The binder covers a mixed surface of 8-oxo-dGTP diphosphatase from Cyanobacteriota, where strands bearing aromatic and aliphatic side chains meet the start of a helix and several loops, with charged residues scattered among them. The binder is an 86-residue minibinder with four helices.

Target sequence: MLQISSPLAHKIIGVGVIWNHQKQILIDKRPAKDLLGGLWEFPGGKLEAGETLEDCIKREIQEELAIEIEVEDHLITIEHTYTDFKVTLNVYHCRYLGGEPQPLECDEIRWVTLDEINQFPFPKANEKIIAALRNNP

Starting binder sequence: MSERERRRRELEEKFREEVARWLEENPGKGISEEELRELLERFAEENGISVSEEFLDDLVAFAGLPPFDHAKEYAELLEMILAAAQ

Folding the sequences together gives this model.
């Protein structure tokens, strides 16, 4: 095995919890063909060079759902350190402003209330986000 | 290309082939967290990478973090696996 010393990479991710006026949250279903396909998730993506977290979240949500949103209060930051890199999820409340949501990178989109969210399977890693939502809606 | 980069590319190709084979054998069906864990464990063993149960749990958790972008996440999962190989 080759010993190589390298700096720890840091993946910074912006995540949007998108609320509509009916107190529902937008969730999307991973494509059946993908890793963990058929599970539900919150939209977002990796921060790119020169972006703020607000810009990242707006860009990813436009790319994934074709909707306009306003990024509001911070909900939770989740950090996890792996052997060769670190991941930081920055989760924000967002307000839906307009556009008809389109499933551009997923199999399905749903607007669900917080009470309904337990009816949908999410990866275990999302449990902290859901717990934070219940404590600080 | 460096030795580290060559090994990384080789492992990426093998991993993509393993996932592709699973999907071809299970059409219309995604891969569950348990199935992904088993696939990752087998992959590490076949490539001489020693991994703990906790590390496998971390890899599955990473794959489940929103937002999962599959074009980017194969490379990211490989970075994690390669780090464990050191």

Nothing here is measured: the structures are computed, and the consequences of each sequence change are deduced from how favorable the modelled interface looks. Each variant carries replacements in the binder and is compared with the parent, the best design up to that point.

What happens with I31V and P67A, both in loops? The pair is predicted to be very helpful and becomes the parent. Binder Val31 loses isoleucine's packing on target Leu35 and backbone hydrogen bond with target Leu36, but Ala67 settles against target Gly44 and Gly45, which proline only grazed. Binder Gly64 gains a backbone hydrogen bond to target Asn126, and binder Glu76 a salt bridge with target Lys46. A closer fit of this region may explain the gain, though neither replacement can be credited alone.

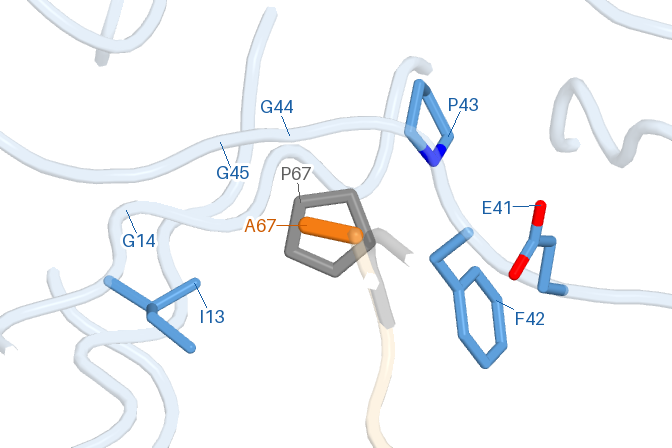
P67A beside target Gly44 and Gly45, with the old side chain gray, the new one orange and target residues blue. Each close-up shows one of several predicted models, with close polar atoms joined by dashes; the description keeps to bonds found in a majority of the models.

How does the loop replacement P66F fare alongside E79A in helix 4? The variant is predicted to be very harmful. Binder Pro66 fits against target Val15, Leu89 and Asn126, whereas phenylalanine lies against target Ile13, Val87 and Leu89. The binder shifts, and its Asp58 and Phe62 leave target Tyr82. Position 79 has no lasting contact either way, so the bulky ring is the likelier cause.

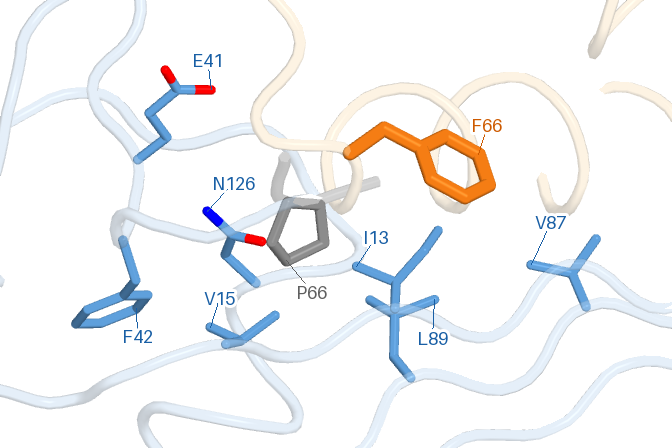
P66F among target Ile13, Val15, Val87, Leu89 and Asn126.

What about F15R, E33R and L77I, in helices 1, 2 and 4? The prediction is that they are harmful. Binder Glu33 packs against target Leu36, Pro123 and Lys124 and hydrogen-bonds to that lysine's backbone. Arginine only brushes these residues, perhaps because its positive charge suits the site poorly. Binder positions 15 and 77 also lose touch with target Leu35.

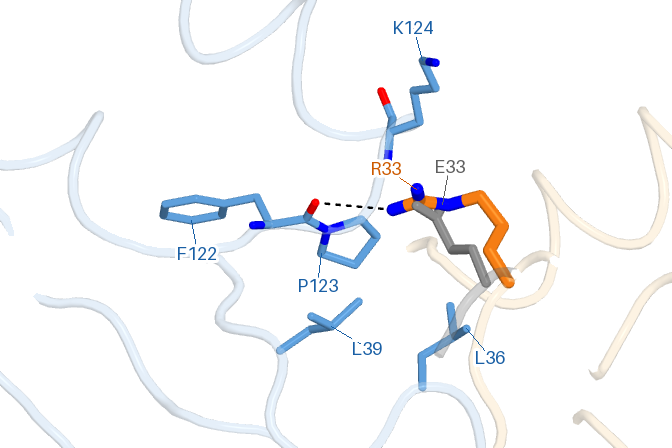
E33R near target Leu36, Pro123 and Lys124.

Where do A61E in helix 3, A67P in the following loop and E73I in helix 4 lead? They are predicted to be helpful, and all pass into the new parent. Binder Glu61 hydrogen-bonds to target His80 and Tyr82, where alanine offered no polar side chain. Ile73 lays a hydrophobic group on target Leu35, where glutamate had no steady partner. The restored Pro67 keeps the target glycines and adds target Ile13. These gains apparently outweigh the lost salt bridge to target Lys46.

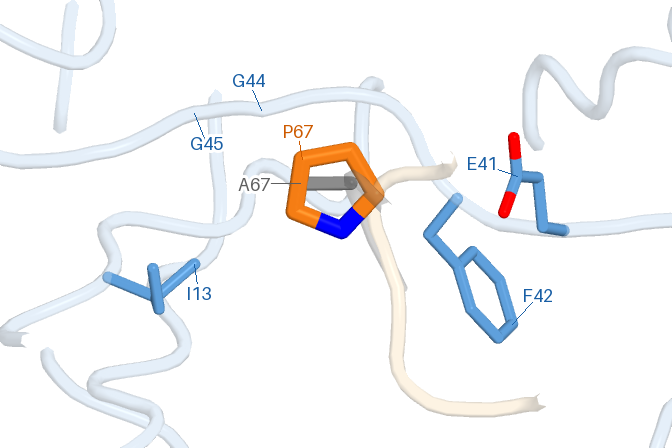
A67P next to target Ile13, Gly44 and Gly45.

What follows from E33D, with I73V and A83D in helix 4? This set is predicted to be harmful. The shorter binder Asp33 keeps the backbone bond to target Lys124 but no longer packs on target Leu36, while Val73 still meets target Leu35. Binder Asp83 puts a negative charge beside target Asp84, a likely source of repulsion.

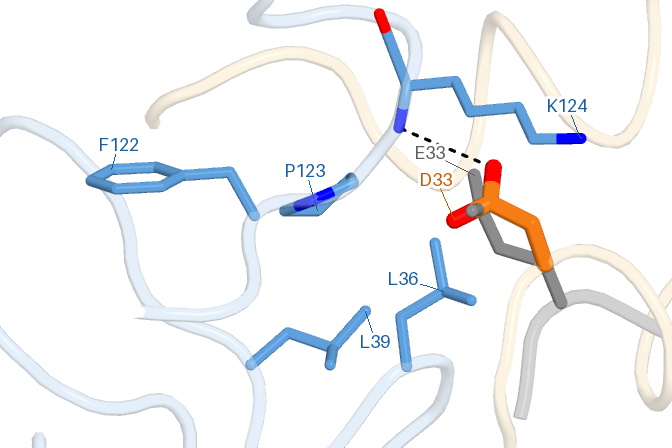
E33D with target Leu36, Pro123 and Lys124.

How do E61L and F62L in helix 3 combine with Y74G in helix 4? The predicted effect is very harmful. Binder Leu61 still touches target His80 but cannot make glutamate's hydrogen bonds. Leu62 retains target Tyr82 and Phe85 yet loses Val87, which phenylalanine reached. Gly74 has no side chain to cover target Leu35. Any of these losses could contribute.

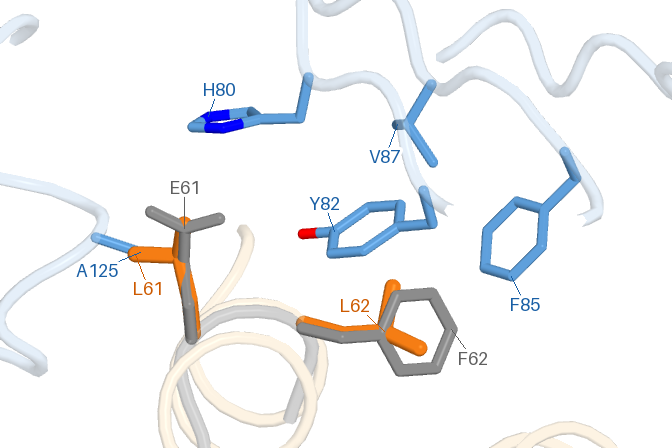
E61L and F62L facing target His80, Tyr82, Phe85 and Val87.

What is the effect of A63G in helix 3 and the loop replacement H70L? Together they are predicted to be very harmful, and the binder can no longer be placed reliably. In the parent, the backbone of binder Ala63 bonds to target Arg30, and binder His70 hydrogen-bonds to target Asp34. Leucine cannot supply that side-chain bond and glycine may loosen the helix, but there are no dependable new contacts to check either idea.

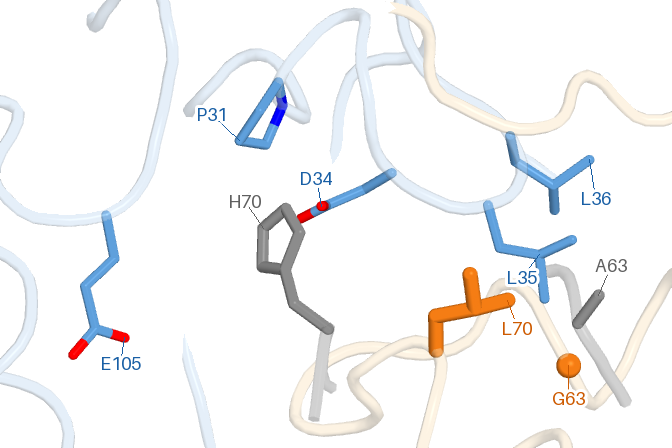
The sites of H70L and A63G near target Asp34, Leu35 and Leu36.

What comes of V31L and L77F? They are predicted to be harmful. Binder Phe77 packs on target Leu35 more than leucine did, but Leu31 loses valine's backbone hydrogen bond with target Leu36. Valine's branching close to the main chain may help hold this loop in a shape suited to backbone pairing.

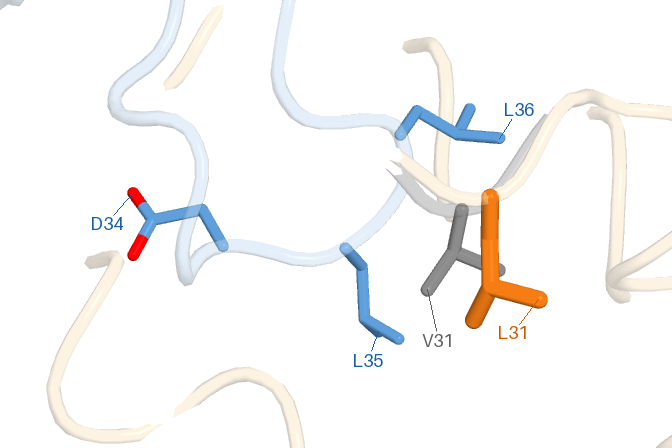
V31L alongside target Asp34, Leu35 and Leu36.

How does the binder respond to F62W and the loop replacement F68W? This variant is predicted to be very harmful. Of phenylalanine's partners, target Tyr82, Phe85 and Val87, binder Trp62 keeps only Tyr82. Trp68 adds target Leu35 but gives up a backbone hydrogen bond to target Glu41, and binder Pro66 leaves target Leu89. The larger rings seem to fit poorly.

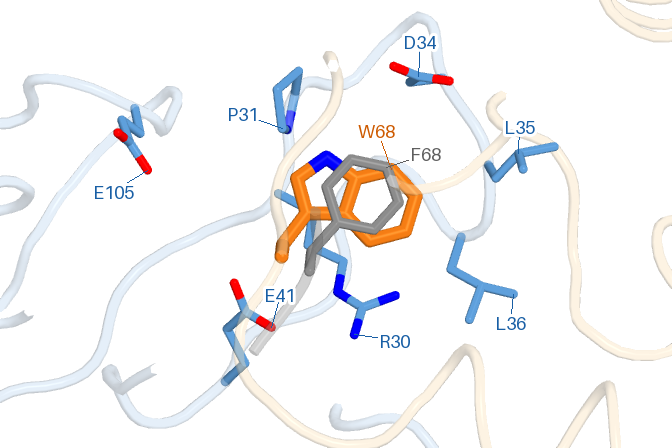
F68W amid target Arg30, Asp34, Leu35 and Glu41.

What do V31H, E33R and E61W do together? They are predicted to be very harmful, leaving no trustworthy model of the complex. In the parent, these binder positions hydrogen-bond to the backbone of target Leu36, the backbone of target Lys124, and target His80 and Tyr82, respectively. The variant may disturb all these anchors at once.

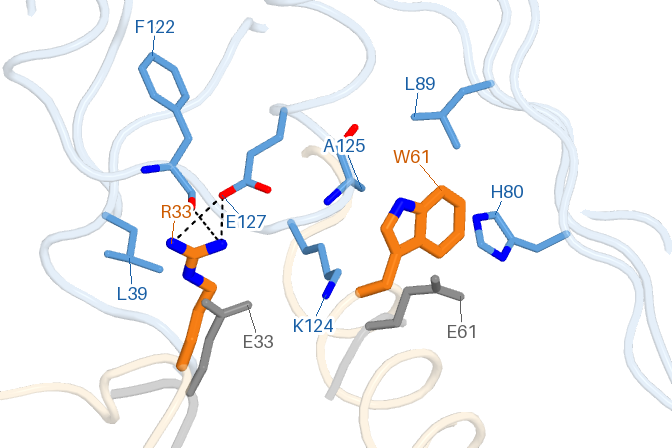
The sites of E61W and E33R near target His80, Phe122 and Lys124.

How does the loop replacement L65T fare with Y74W and L77V? The combination is predicted to be very harmful. Binder Thr65 keeps the backbone bond to target Arg30 but trades leucine's packing on target His80 and Val87 for Leu89. Binder Glu61 also loses its bond to target Tyr82. Trp74 and Val77 both contact target Leu35, so the small, polar threonine is a plausible, though unproven, cause.

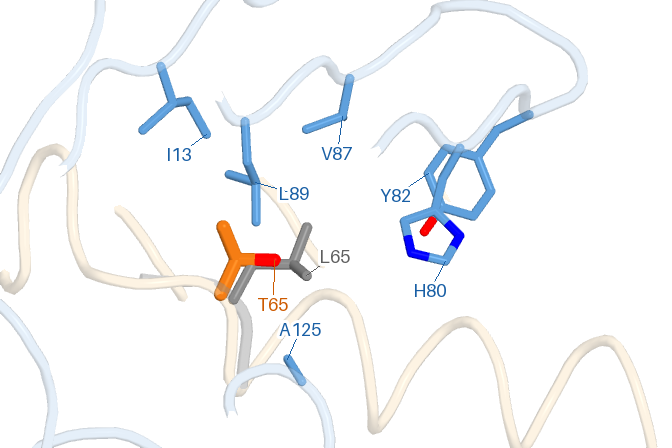
L65T near target His80, Val87 and Leu89.

What about E33R with V60M in helix 3 and I73E? These are predicted to be very harmful, with no reliable binding arrangement. Binder Val60 only skims target Leu36 in the parent, and methionine's effect there is unknown. Glu73 would put a charge where isoleucine covers target Leu35, while Arg33 again removes the glutamate that bonds to target Lys124.

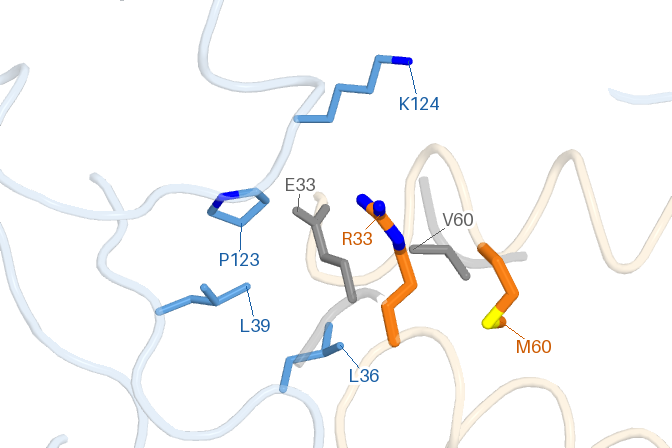
The sites of E33R and V60M by target Leu36, Pro123 and Lys124.

What happens with L23S in helix 1 and P66S? The two serines are predicted to be very harmful. Binder position 23 nearly loses contact with target Lys33, and position 66 comes away from target Leu89 and Asn126. Backbone bonds from binder Gly64 to target Asn126 and from binder Leu65 to target Arg30 also disappear. As with phenylalanine, this suggests that proline's compact, rigid ring helps organize the loop.

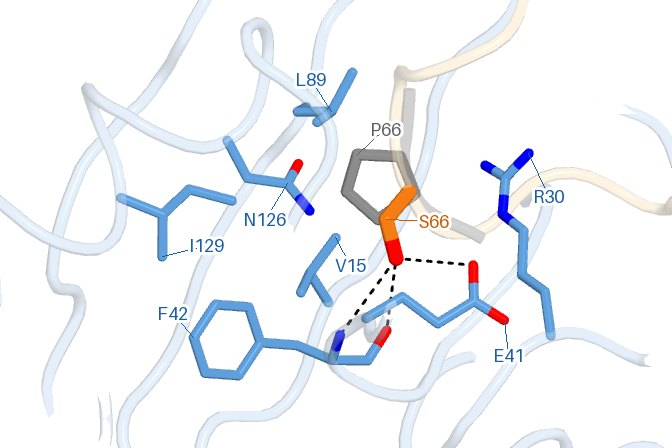
P66S with target Arg30, Glu41, Leu89 and Asn126.

Where do F62Y and H70R take the design? Both are carried forward, since the pair is predicted to be helpful. Binder Tyr62 preserves phenylalanine's packing on target Tyr82, Phe85 and Val87 and adds a hydrogen bond to target Lys11, presumably through its hydroxyl. Arg70 turns histidine's hydrogen bond with target Asp34 into a salt bridge and rests against target Pro31. Each extends an existing interaction, though their shares cannot be separated.

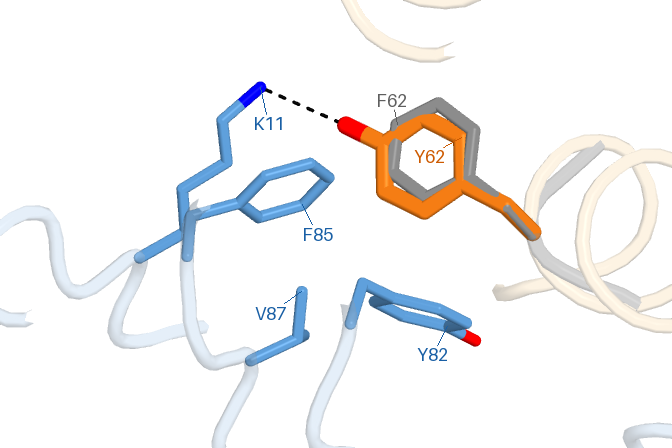
F62Y among target Lys11, Tyr82, Phe85 and Val87.

What is the result of E33D with P67D? It is predicted to be harmful. Binder Asp33 again falls short of target Leu36. Asp67 gains a salt bridge with target Lys11 but loses proline's contact with target Gly44, and binder Pro66 moves from target Asn126 to Val15. The new charge pair apparently does not make up for the altered packing.

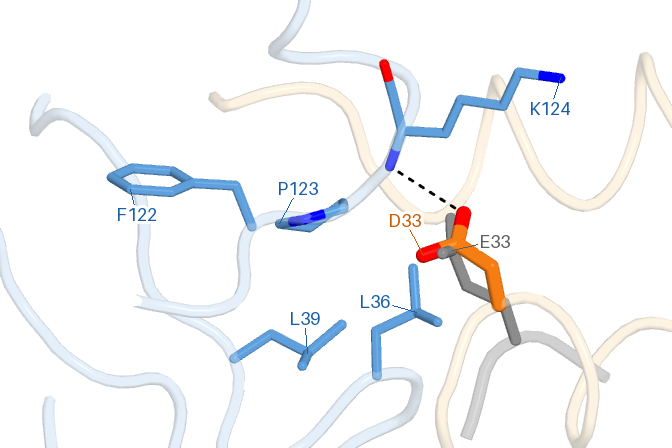
E33D beside target Leu36, Pro123 and Lys124.

How does E33Q fare with D58E in helix 3? The prediction is a harmful effect. Binder Gln33 keeps glutamate's contacts and adds target Leu39, while Glu58 packs on target Tyr82 as aspartate did. The contacts do not explain the decline, although losing negative charge near target Lys124 could matter.

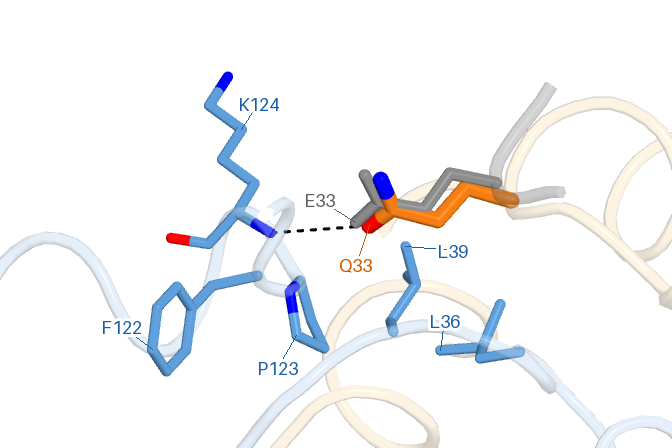
E33Q near target Leu36, Leu39, Pro123 and Lys124.

What do L65M and the helix 4 replacement M80I bring? They are predicted to be harmful. Binder Met65 keeps target His80 and Val87 and adds Ala125, but loses the backbone bond to target Arg30. Ile80 covers target Tyr82 and Phe85 as methionine did. Binder Glu61 loses its hydrogen bonds to target His80 and Tyr82, which may be the main cost.

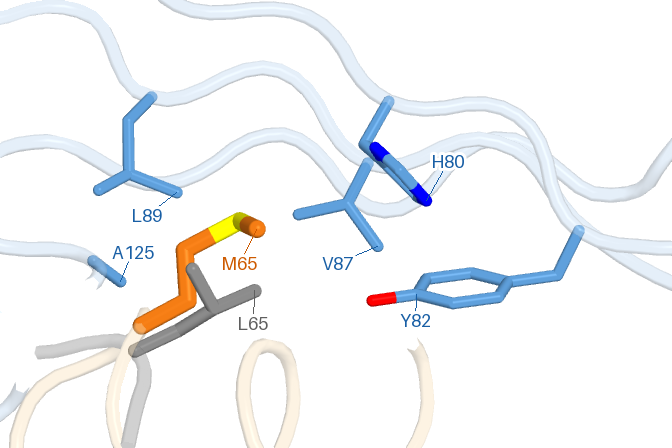
L65M among target His80, Val87 and Ala125.

The best design overall is the variant that introduced F62Y and H70R. It also carries I31V, A61E and E73I, with the original proline back at position 67. It is predicted to be a large improvement on the start, with a confidently modelled interface.

Final binder sequence: MSERERRRRELEEKFREEVARWLEENPGKGVSEEELRELLERFAEENGISVSEEFLDDLVEYAGLPPFDRAKIYAELLEMILAAAQ

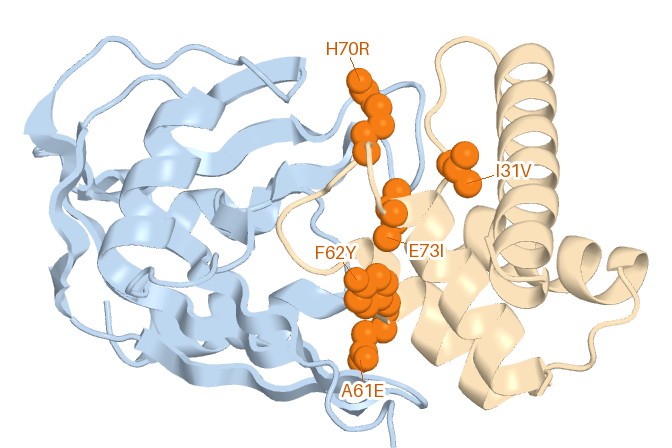
The final complex, with the target pale blue, the binder pale orange and side chains that differ from the start as orange spheres.

The predictions favor a binder whose positions 61 to 68 fit closely against the target, although replacements always came in groups and individual preferences remain inferences. Binder Glu61 supplies hydrogen bonds to target His80 and Tyr82, and Tyr62 pairs aromatic packing on target Tyr82, Phe85 and Val87 with a bond to target Lys11. The backbone of binder residues 63 to 65 engages target Arg30 and Asn126. Leucine at 65, compact prolines at 66 and 67 and phenylalanine at 68 complete the fit.

Around this core, the models favor hydrophobic cover for target Leu35 from binder Val31, Ile73 and Tyr74, a positive side chain at 70 for target Asp34, and glutamate at 33, long enough to reach both target Leu36 and the backbone of target Lys124. They argue against tryptophan at 62 or 68, bulk at 66, small side chains at 23, 65 or 74, arginine at 33, an acid facing target Asp84, and extra packing gained at the expense of established hydrogen bonds.